# Designing a nanobody against a phage tail assembly protein

The target is a phage tail assembly protein from Sphingomonas.

Target sequence: MSSNPDPNATLTIAVGLLTPELLAQLGALGATVTPDLDDPLVIDLPKPIEGPAGPVTQIVISEPTAAQIVQWDKLSGTEADIVAISVCAGIPRAVVEKLPARPLYKAARRIGAFLD

Starting nanobody, numbered sequentially along the chain: QVQLQESGGGLVQAGGSLRLSCAAAGRSFSKLNMGWFRQAPGKEREFVGTMDKTGDSTYYADSVKGRFIISRDNAKNTVYLQMNSLKPEDTAVYYCAAVHFWLLPGVEYDYWGQGTQVTVSS

Predicted complex (target, then binder):
Amino acid sequence: MSSNPDPNATLTIAVGLLTPELLAQLGALGATVTPDLDDPLVIDLPKPIEGPAGPVTQIVISEPTAAQIVQWDKLSGTEADIVAISVCAGIPRAVVEKLPARPLYKAARRIGAFLD
Amino acid sequence: QVQLQESGGGLVQAGGSLRLSCAAAGRSFSKLNMGWFRQAPGKEREFVGTMDKTGDSTYYADSVKGRFIISRDNAKNTVYLQMNSLKPEDTAVYYCAAVHFWLLPGVEYDYWGQGTQVTVSS
Repeated sequence: MSSNPDPNATLTIAVGLLTPELLAQLGALGATVTPDLDDPLVIDLPKPIEGPAGPVTQIVISEPTAAQIVQWDKLSGTEADIVAISVCAGIPRAVVEKLPARPLYKAARRIGAFLD
Repeated sequence: QVQLQESGGGLVQAGGSLRLSCAAAGRSFSKLNMGWFRQAPGKEREFVGTMDKTGDSTYYADSVKGRFIISRDNAKNTVYLQMNSLKPEDTAVYYCAAVHFWLLPGVEYDYWGQGTQVTVSS
């Protein structure tokens, strides 16, 4: 079976693996980069966070629906961000407010990629 | 997707004022937090200020606080940078940028304009 490369082929890469260096290398090879946004993204927490239904050990980020986006699209600043993560992860705002920086930014980047 | 284009740069005397505009093409402008950045020759790009998607929240670098004012007009898909009391050290290429999440640092901004030159003469 012959497997000639398709000159129009695309690569799908998980958003969390995209670095500026990787993007530059892929661009230099003529590749088109399409982030892999398959639901869901699972983020393990380094330390459990107490929630109303018990300890939270991971957050799971899903692509928001239009009805979910409406919950934060008129809010401003940090409040909008916290509500967006709360909605997309299905966890209370109080838990989002306790997230360490790395899980918090990872969640935000994934949700941002969905909104592109 | 959004495409950003800055305008309004030029030569101005120290102590003067200048207003930069950043026009956005695309459907999502009203959902984006907007930032201004600048880069002087031979230096790294530095943060100037940011305004959230509603216009209610702003944050400025200490070096420009009290002198620069960000505003936005979502009906015109435009964000502005009013620069007052300009100093020679404000000389730089000014960039408009956009991001979906307010809390993300400047290296995470998704969309960037081409830049507009501001030169402040003494």

All structures and binding outcomes here come from computation, and none is a measurement.

## Round 1

What happens when the binder changes S to V at position 57, F to W at 101, L to F at 103 and L to W at 104?

Predicted binding is much weaker. In the parent sequence, the best design so far, F101 of the CDR3 loop rests against target D81, A84, I85, A108 and I111, with binder L103 and L104 packing nearby. The variant has no reliable placement. Enlarging all three side chains may crowd this largely nonpolar patch, although no mutation is tested alone.

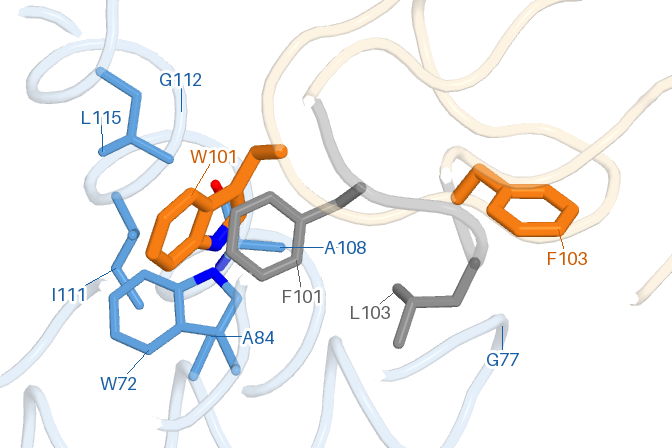
F to W at 101 and L to F at 103, overlaid on the parent pose near target A84, A108 and I111, with old side chains gray, new ones orange and target residues blue. Throughout, dashed lines are the polar contacts of just the one model drawn; a bond that most other predictions lack is treated as absent in the text.

## Round 2

How does the binder fare with T to V at position 54 and L to V at 104?

It comes out far behind in the prediction. Binder T54, in CDR2, lies against target S76, while binder L104 meets target Y105 and A108. Valine removes a hydroxyl at the first site and shortens the reach at the second. Either could matter, but the variant's pose is too uncertain to tell.

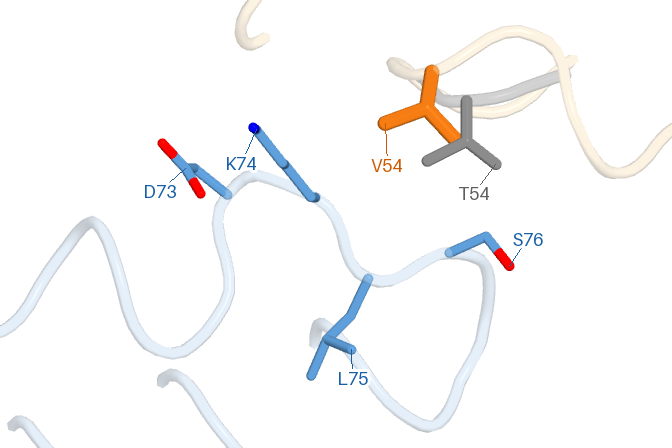
T to V at 54, beside target D73, K74, L75 and S76.

## Round 3

What does L to F at position 104 do on its own?

It is expected to reduce affinity. The leucine's packing against target Y105 and A108 gives way to an uncertain binding mode. Phenylalanine is also hydrophobic, so the difficulty may be fitting a rigid ring into the loop as it stands in this parent sequence.

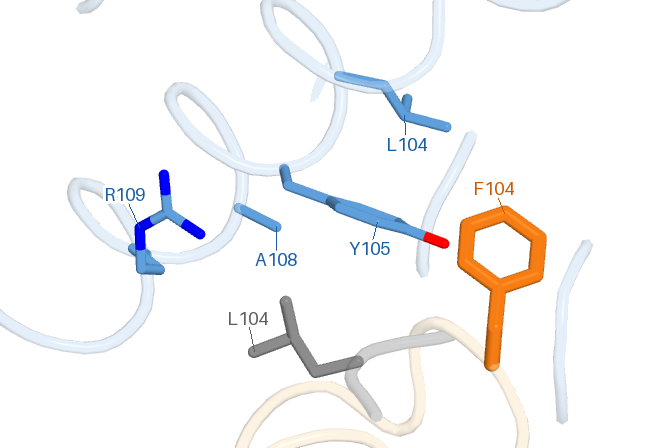
L to F at 104, overlaid on the parent pose near target Y105, A108 and R109.

## Round 4

What follows from D to T at position 52, L to F at 103, L to I at 104 and Y to E at 111?

The variant is far inferior by the score. Binder D52 originally hydrogen bonds to the backbone of target G77, and binder Y111 to target D116, while both leucines pack against the target. No dependable new contacts emerge. Glutamate could repel target D116, but its effect cannot be separated from the rest.

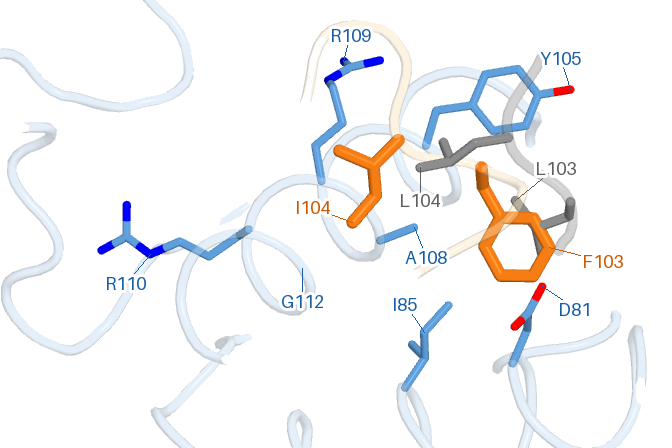
L to F at 103 and L to I at 104, overlaid on the parent pose near target D81, Y105 and A108.

## Round 5

How does the prediction respond to S to A at position 57, H to L at 100, F to V at 101 and Y to S at 111?

Predicted binding weakens sharply. In the parent sequence, H100 touches target G112 and L115 and, like binder Y111, hydrogen bonds to target D116. Leucine's side chain cannot make that bond, and valine fills less space than F101. These losses may explain why the variant finds no clear pose.

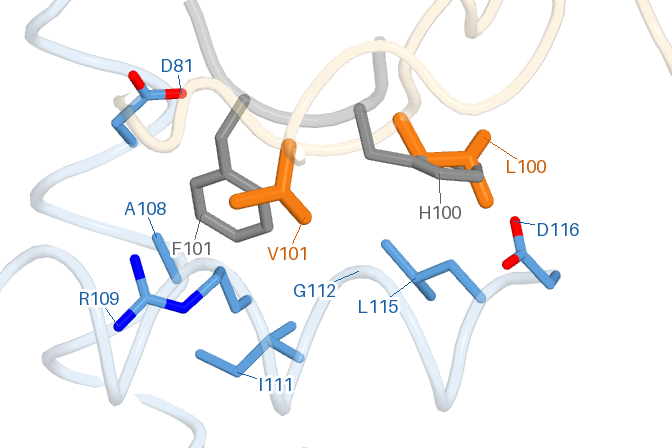
H to L at 100 and F to V at 101, overlaid on the parent pose near target A108, G112 and D116.

## Round 6

What is the effect of L to R at position 103?

This mutation is expected to reduce affinity greatly. Binder L103 packs against target D81 and L104, and its backbone hydrogen bonds to that aspartate. Arginine might seem a natural partner for an acid, yet no convincing complex results. The site probably suits a compact nonpolar side chain better than a long, charged one.

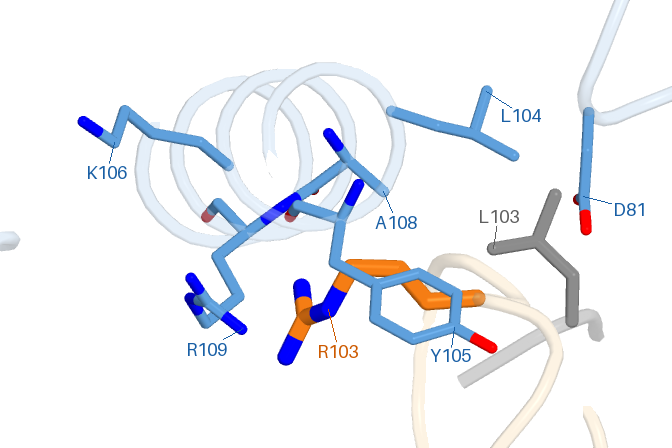
L to R at 103, overlaid on the parent pose near target D81, L104 and Y105.

## Round 7

Where does Y to K at position 111 leave the design?

It comes out far ahead in the prediction. At this CDR3 position, tyrosine's hydrogen bond to target D116 becomes a salt bridge. Lysine's flexible chain and positive charge plausibly make it a better partner for the acidic last residue of the target. The K111 design becomes the parent sequence.

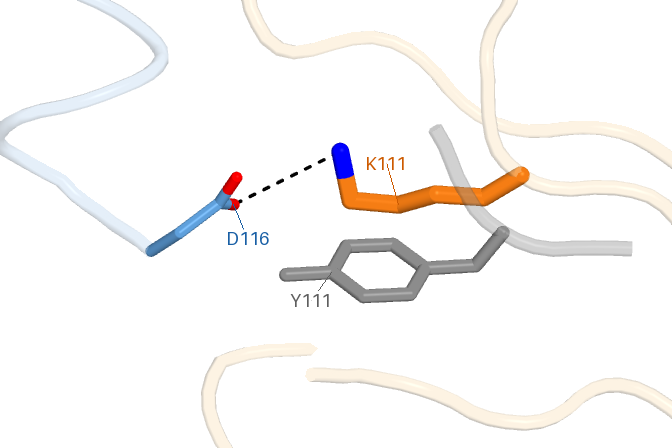
Y to K at 111, with target D116.

## Round 8

What comes of K to R at position 31, L to G at 104, P to Q at 105 and K to Y at 111?

Predicted binding is far weaker. Binder R31 gains a salt bridge to target D73 and contact with L115, binder D110 pairs with target R109, and binder H100 bonds to the backbone of target G112. However, binder positions 104 and 105 lose their hold on target Y105 and A108, and position 111 reverts to a hydrogen bond. The gains apparently cannot repay those losses.

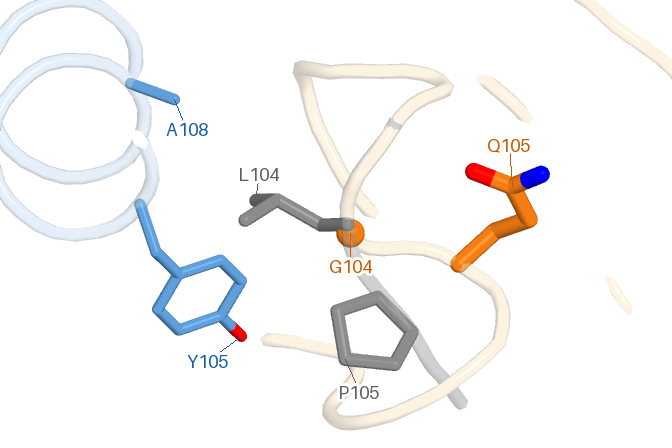
L to G at 104 and P to Q at 105, beside target Y105 and A108.

## Round 9

How do S to F at position 57, H to Y at 100, V to G at 107 and K to Y at 111 perform together?

By the score, the combination is greatly inferior. It removes the lysine that pairs with target D116 and alters binder H100, another partner of that residue. Losing the salt bridge probably contributes, given round 7, but without a trustworthy pose the other mutations are hard to judge.

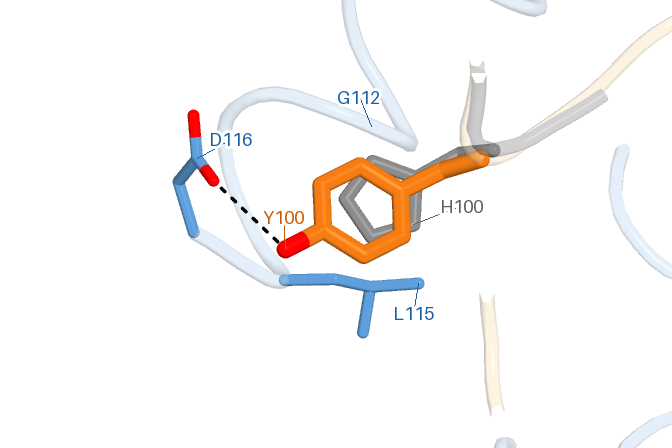
H to Y at 100, near target G112, L115 and D116.

## Round 10

What if the binder takes S to G at position 28, H to F at 100, L to F at 103 and L to V at 104?

It falls far behind in the prediction. Phenylalanine cannot reproduce the side-chain hydrogen bond from binder H100 to target D116, and both leucines that meet target Y105 change shape. Either change could be costly, though the model leaves the new interface unresolved.

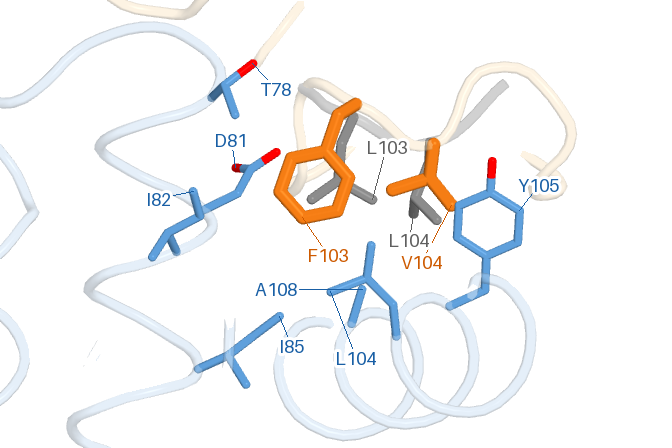
L to F at 103 and L to V at 104, near target D81, L104, Y105 and A108.

## Round 11

What results from K to R at position 53 with F to N at 101?

A large drop in affinity is expected. Binder K53 touches target D73 and hydrogen bonds to the backbone of L75, while binder F101 occupies the patch around target I85 and I111. The variant cannot be placed reliably. Arginine preserves the charge, so the small, polar asparagine is the likelier cause, but neither mutation is isolated.

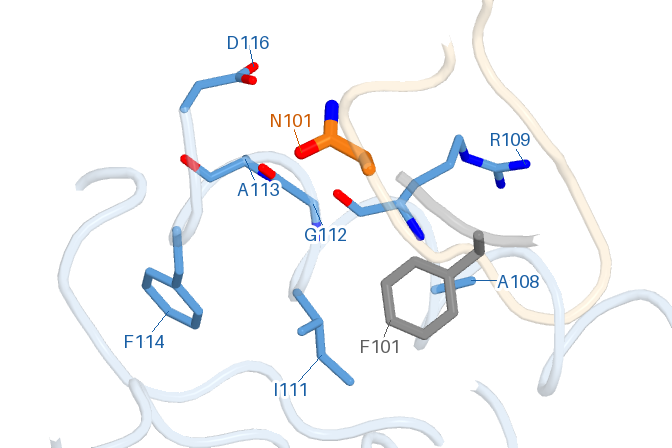
F to N at 101, overlaid on the parent pose near target A108, I111 and G112.

## Round 12

How does the design respond to D to E at position 52, T to V at 54, L to K at 103 and K to G at 111?

Its predicted binding is much weaker. Glycine removes the salt bridge to target D116, and lysine puts charge at binder position 103, where arginine fares poorly. Binder D52 and T54, both against target S76, change too. With no settled pose, several explanations remain open.

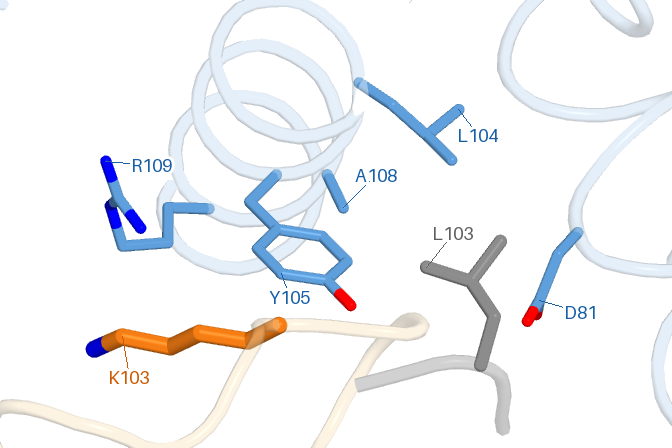
L to K at 103, overlaid on the parent pose near target D81, L104 and Y105.

## Round 13

What does K to Y at position 53 do alone?

The result is far inferior by the score. Lysine lies against target D73 and bonds to the backbone of target L75, whereas the tyrosine variant has no well-defined placement. A slender, positive side chain probably suits this loop and its aspartate better than a neutral ring.

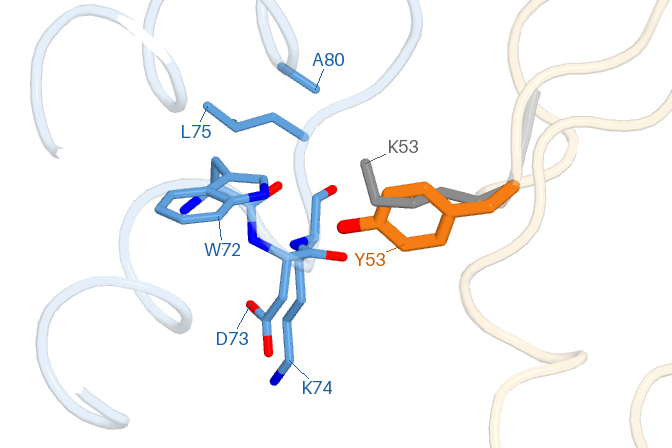
K to Y at 53, overlaid on the parent pose near target W72, D73 and L75.

## Round 14

What about R to A at position 27, K to S at 53, W to Y at 102 and K to S at 111?

Together they are expected to reduce affinity sharply. Binder R27 has no lasting contact, but both lysines engage the target, and binder W102 lies against target G77 and T78. The new pose is uncertain, and losing the lysines could explain the result whatever the smaller ring does.

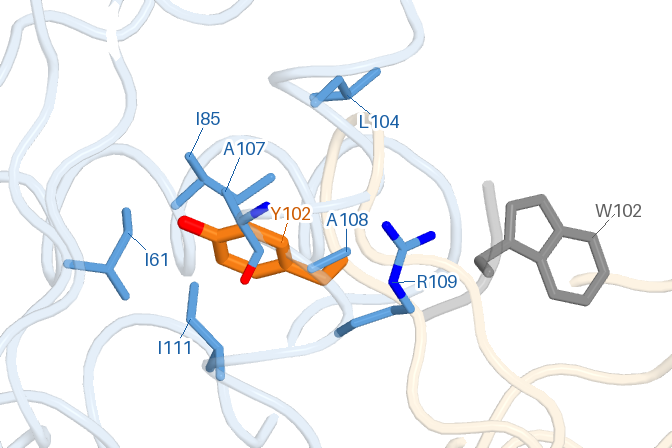
W to Y at 102, overlaid on the parent pose near target I85, L104 and A108.

## Round 15

How do S to G at position 30 and S to K at 57 affect the design?

Predicted binding is stronger. Binder S57 only grazes target S76 and G77, whereas the longer K57 settles against S76. Position 30, in CDR1, has no persistent contact before or after. Added reach may explain the gain, though glycine could help by changing its loop's shape. Both mutations enter the parent sequence.

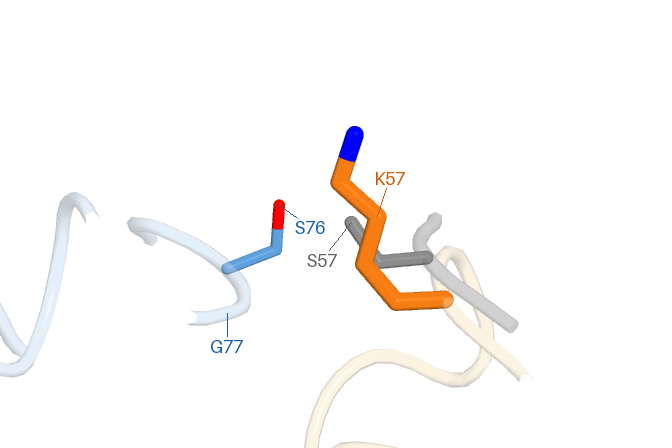
S to K at 57, beside target S76 and G77.

## Round 16

What happens with H to Y at position 100, L to F at 104, P to R at 105 and V to E at 107?

The variant is superior by the score, and all four mutations carry forward. Binder Y100 keeps histidine's contacts and adds packing against target D116, while binder F104 reaches target R109 as well as Y105 and A108. Binder R105 gives up proline's contact with target Y105, and position 107 still makes no regular contact.

Elsewhere, binder Q1 meets target D116, binder S28 and K31 engage target L115, and binder D110 no longer sits close to the like-charged D116. Binder D52 loses its bond to target G77, and binder L103 its packing against D81.

F104 alone comes out behind in round 3, as does the set containing Y100 in round 9, so context appears to matter. Replacing proline may let the loop accommodate the rings, but no variant tests that separately.

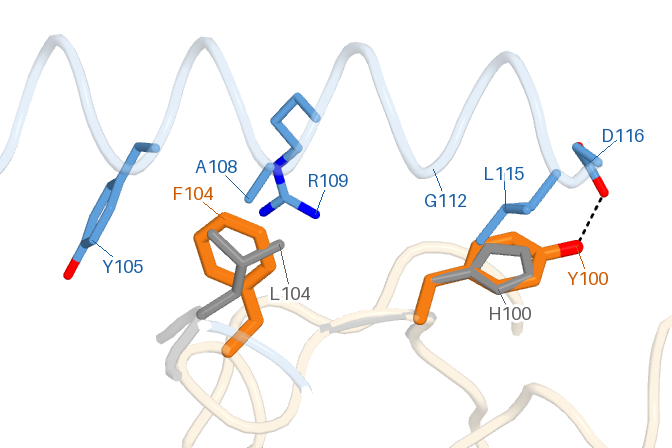
H to Y at 100 and L to F at 104, near target Y105, R109, L115 and D116.

## Round 17

What is the effect of W to N at position 102?

The design comes out far behind in the prediction. Binder W102 covers target G77 and hydrogen bonds through its backbone to target D81. Asparagine could in principle keep that bond, yet yields no credible pose. This suggests that the broad ring matters, perhaps because glycine leaves it room to lie close to the target backbone.

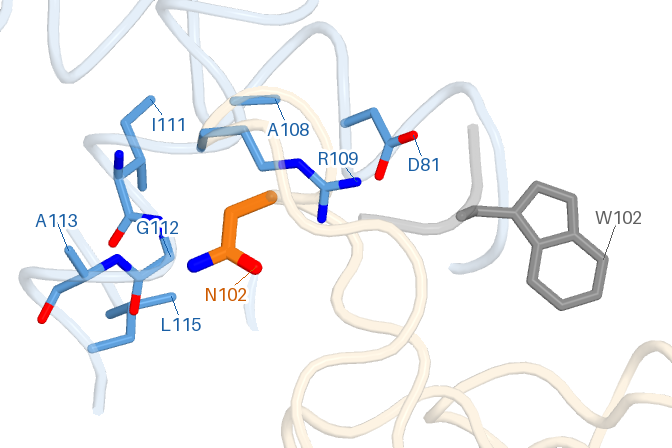
W to N at 102, overlaid on the parent pose near target D81, A108 and I111.

## Round 18

How does the binder fare with W to M at position 102 and L to S at 103?

Affinity is expected to fall steeply. Methionine lacks the flat surface that tryptophan offers target G77, and serine is probably too small and polar to replace leucine against target L104 and Y105. Either loss could account for the poorly defined complex.

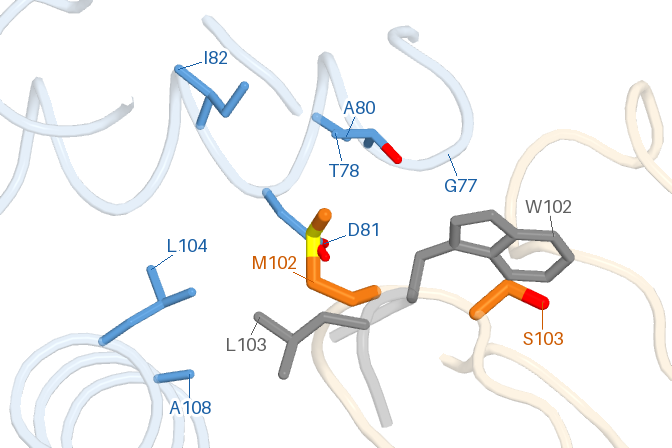
W to M at 102 and L to S at 103, overlaid on the parent pose near target G77, D81 and L104.

## Round 19

What follows from K to T at position 57, Y to N at 100, W to K at 102 and L to I at 103?

Predicted binding is far weaker. In the parent sequence, K57 and W102 both meet target G77, and Y100 lies across target G112, L115 and D116. Removing both rings, shortening residue 57 and reshaping residue 103 plausibly erodes the packing, although no firm pose shows how.

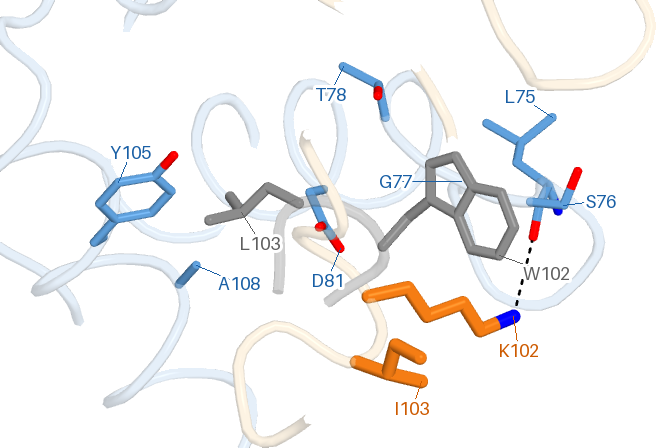
W to K at 102 and L to I at 103, near target S76, G77, D81 and Y105.

## The best design and what the predictions favor

The round 16 design is the best overall, far ahead of the start in the prediction. It carries S to G at position 30, S to K at 57, H to Y at 100, L to F at 104, P to R at 105, V to E at 107 and Y to K at 111.

Final sequence: QVQLQESGGGLVQAGGSLRLSCAAAGRSFGKLNMGWFRQAPGKEREFVGTMDKTGDKTYYADSVKGRFIISRDNAKNTVYLQMNSLKPEDTAVYYCAAVYFWLFRGEEYDKWGQGTQVTVSS

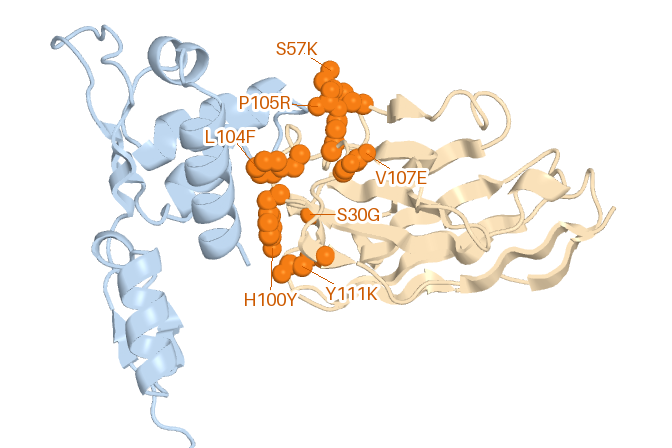
The final complex, with the target pale blue, the binder pale orange and side chains that differ from the start as orange spheres.

The predictions favor a hydrophobic CDR3 center: F101 against target A84, I85, A108 and I111, W102 over target G77, and L103 against target L104 and Y105. The backbones of binder residues 102 and 103 also bond to target D81. Single mutations support keeping W102 and L103, while the case for F101 rests on its contacts and on combined mutations. Binder position 104 suits leucine in the original loop, or phenylalanine alongside Y100, R105 and E107.

Around that center, the predictions favor complementary charges and hydrogen bonds. The clearest gain is binder K111 opposite target D116, which also accepts a hydrogen bond from histidine or tyrosine at binder position 100. In the final model, binder E108 and D110 pair with target R109, binder K53 bonds to the backbone of target W72, D73 and L75, and binder K57 reaches target S76 and G77.

The same predictions argue against shrinking the binder's rings at 101 and 102, putting positive charge at 103, stripping the side chain from 104, or giving up the lysines at 53 and 111.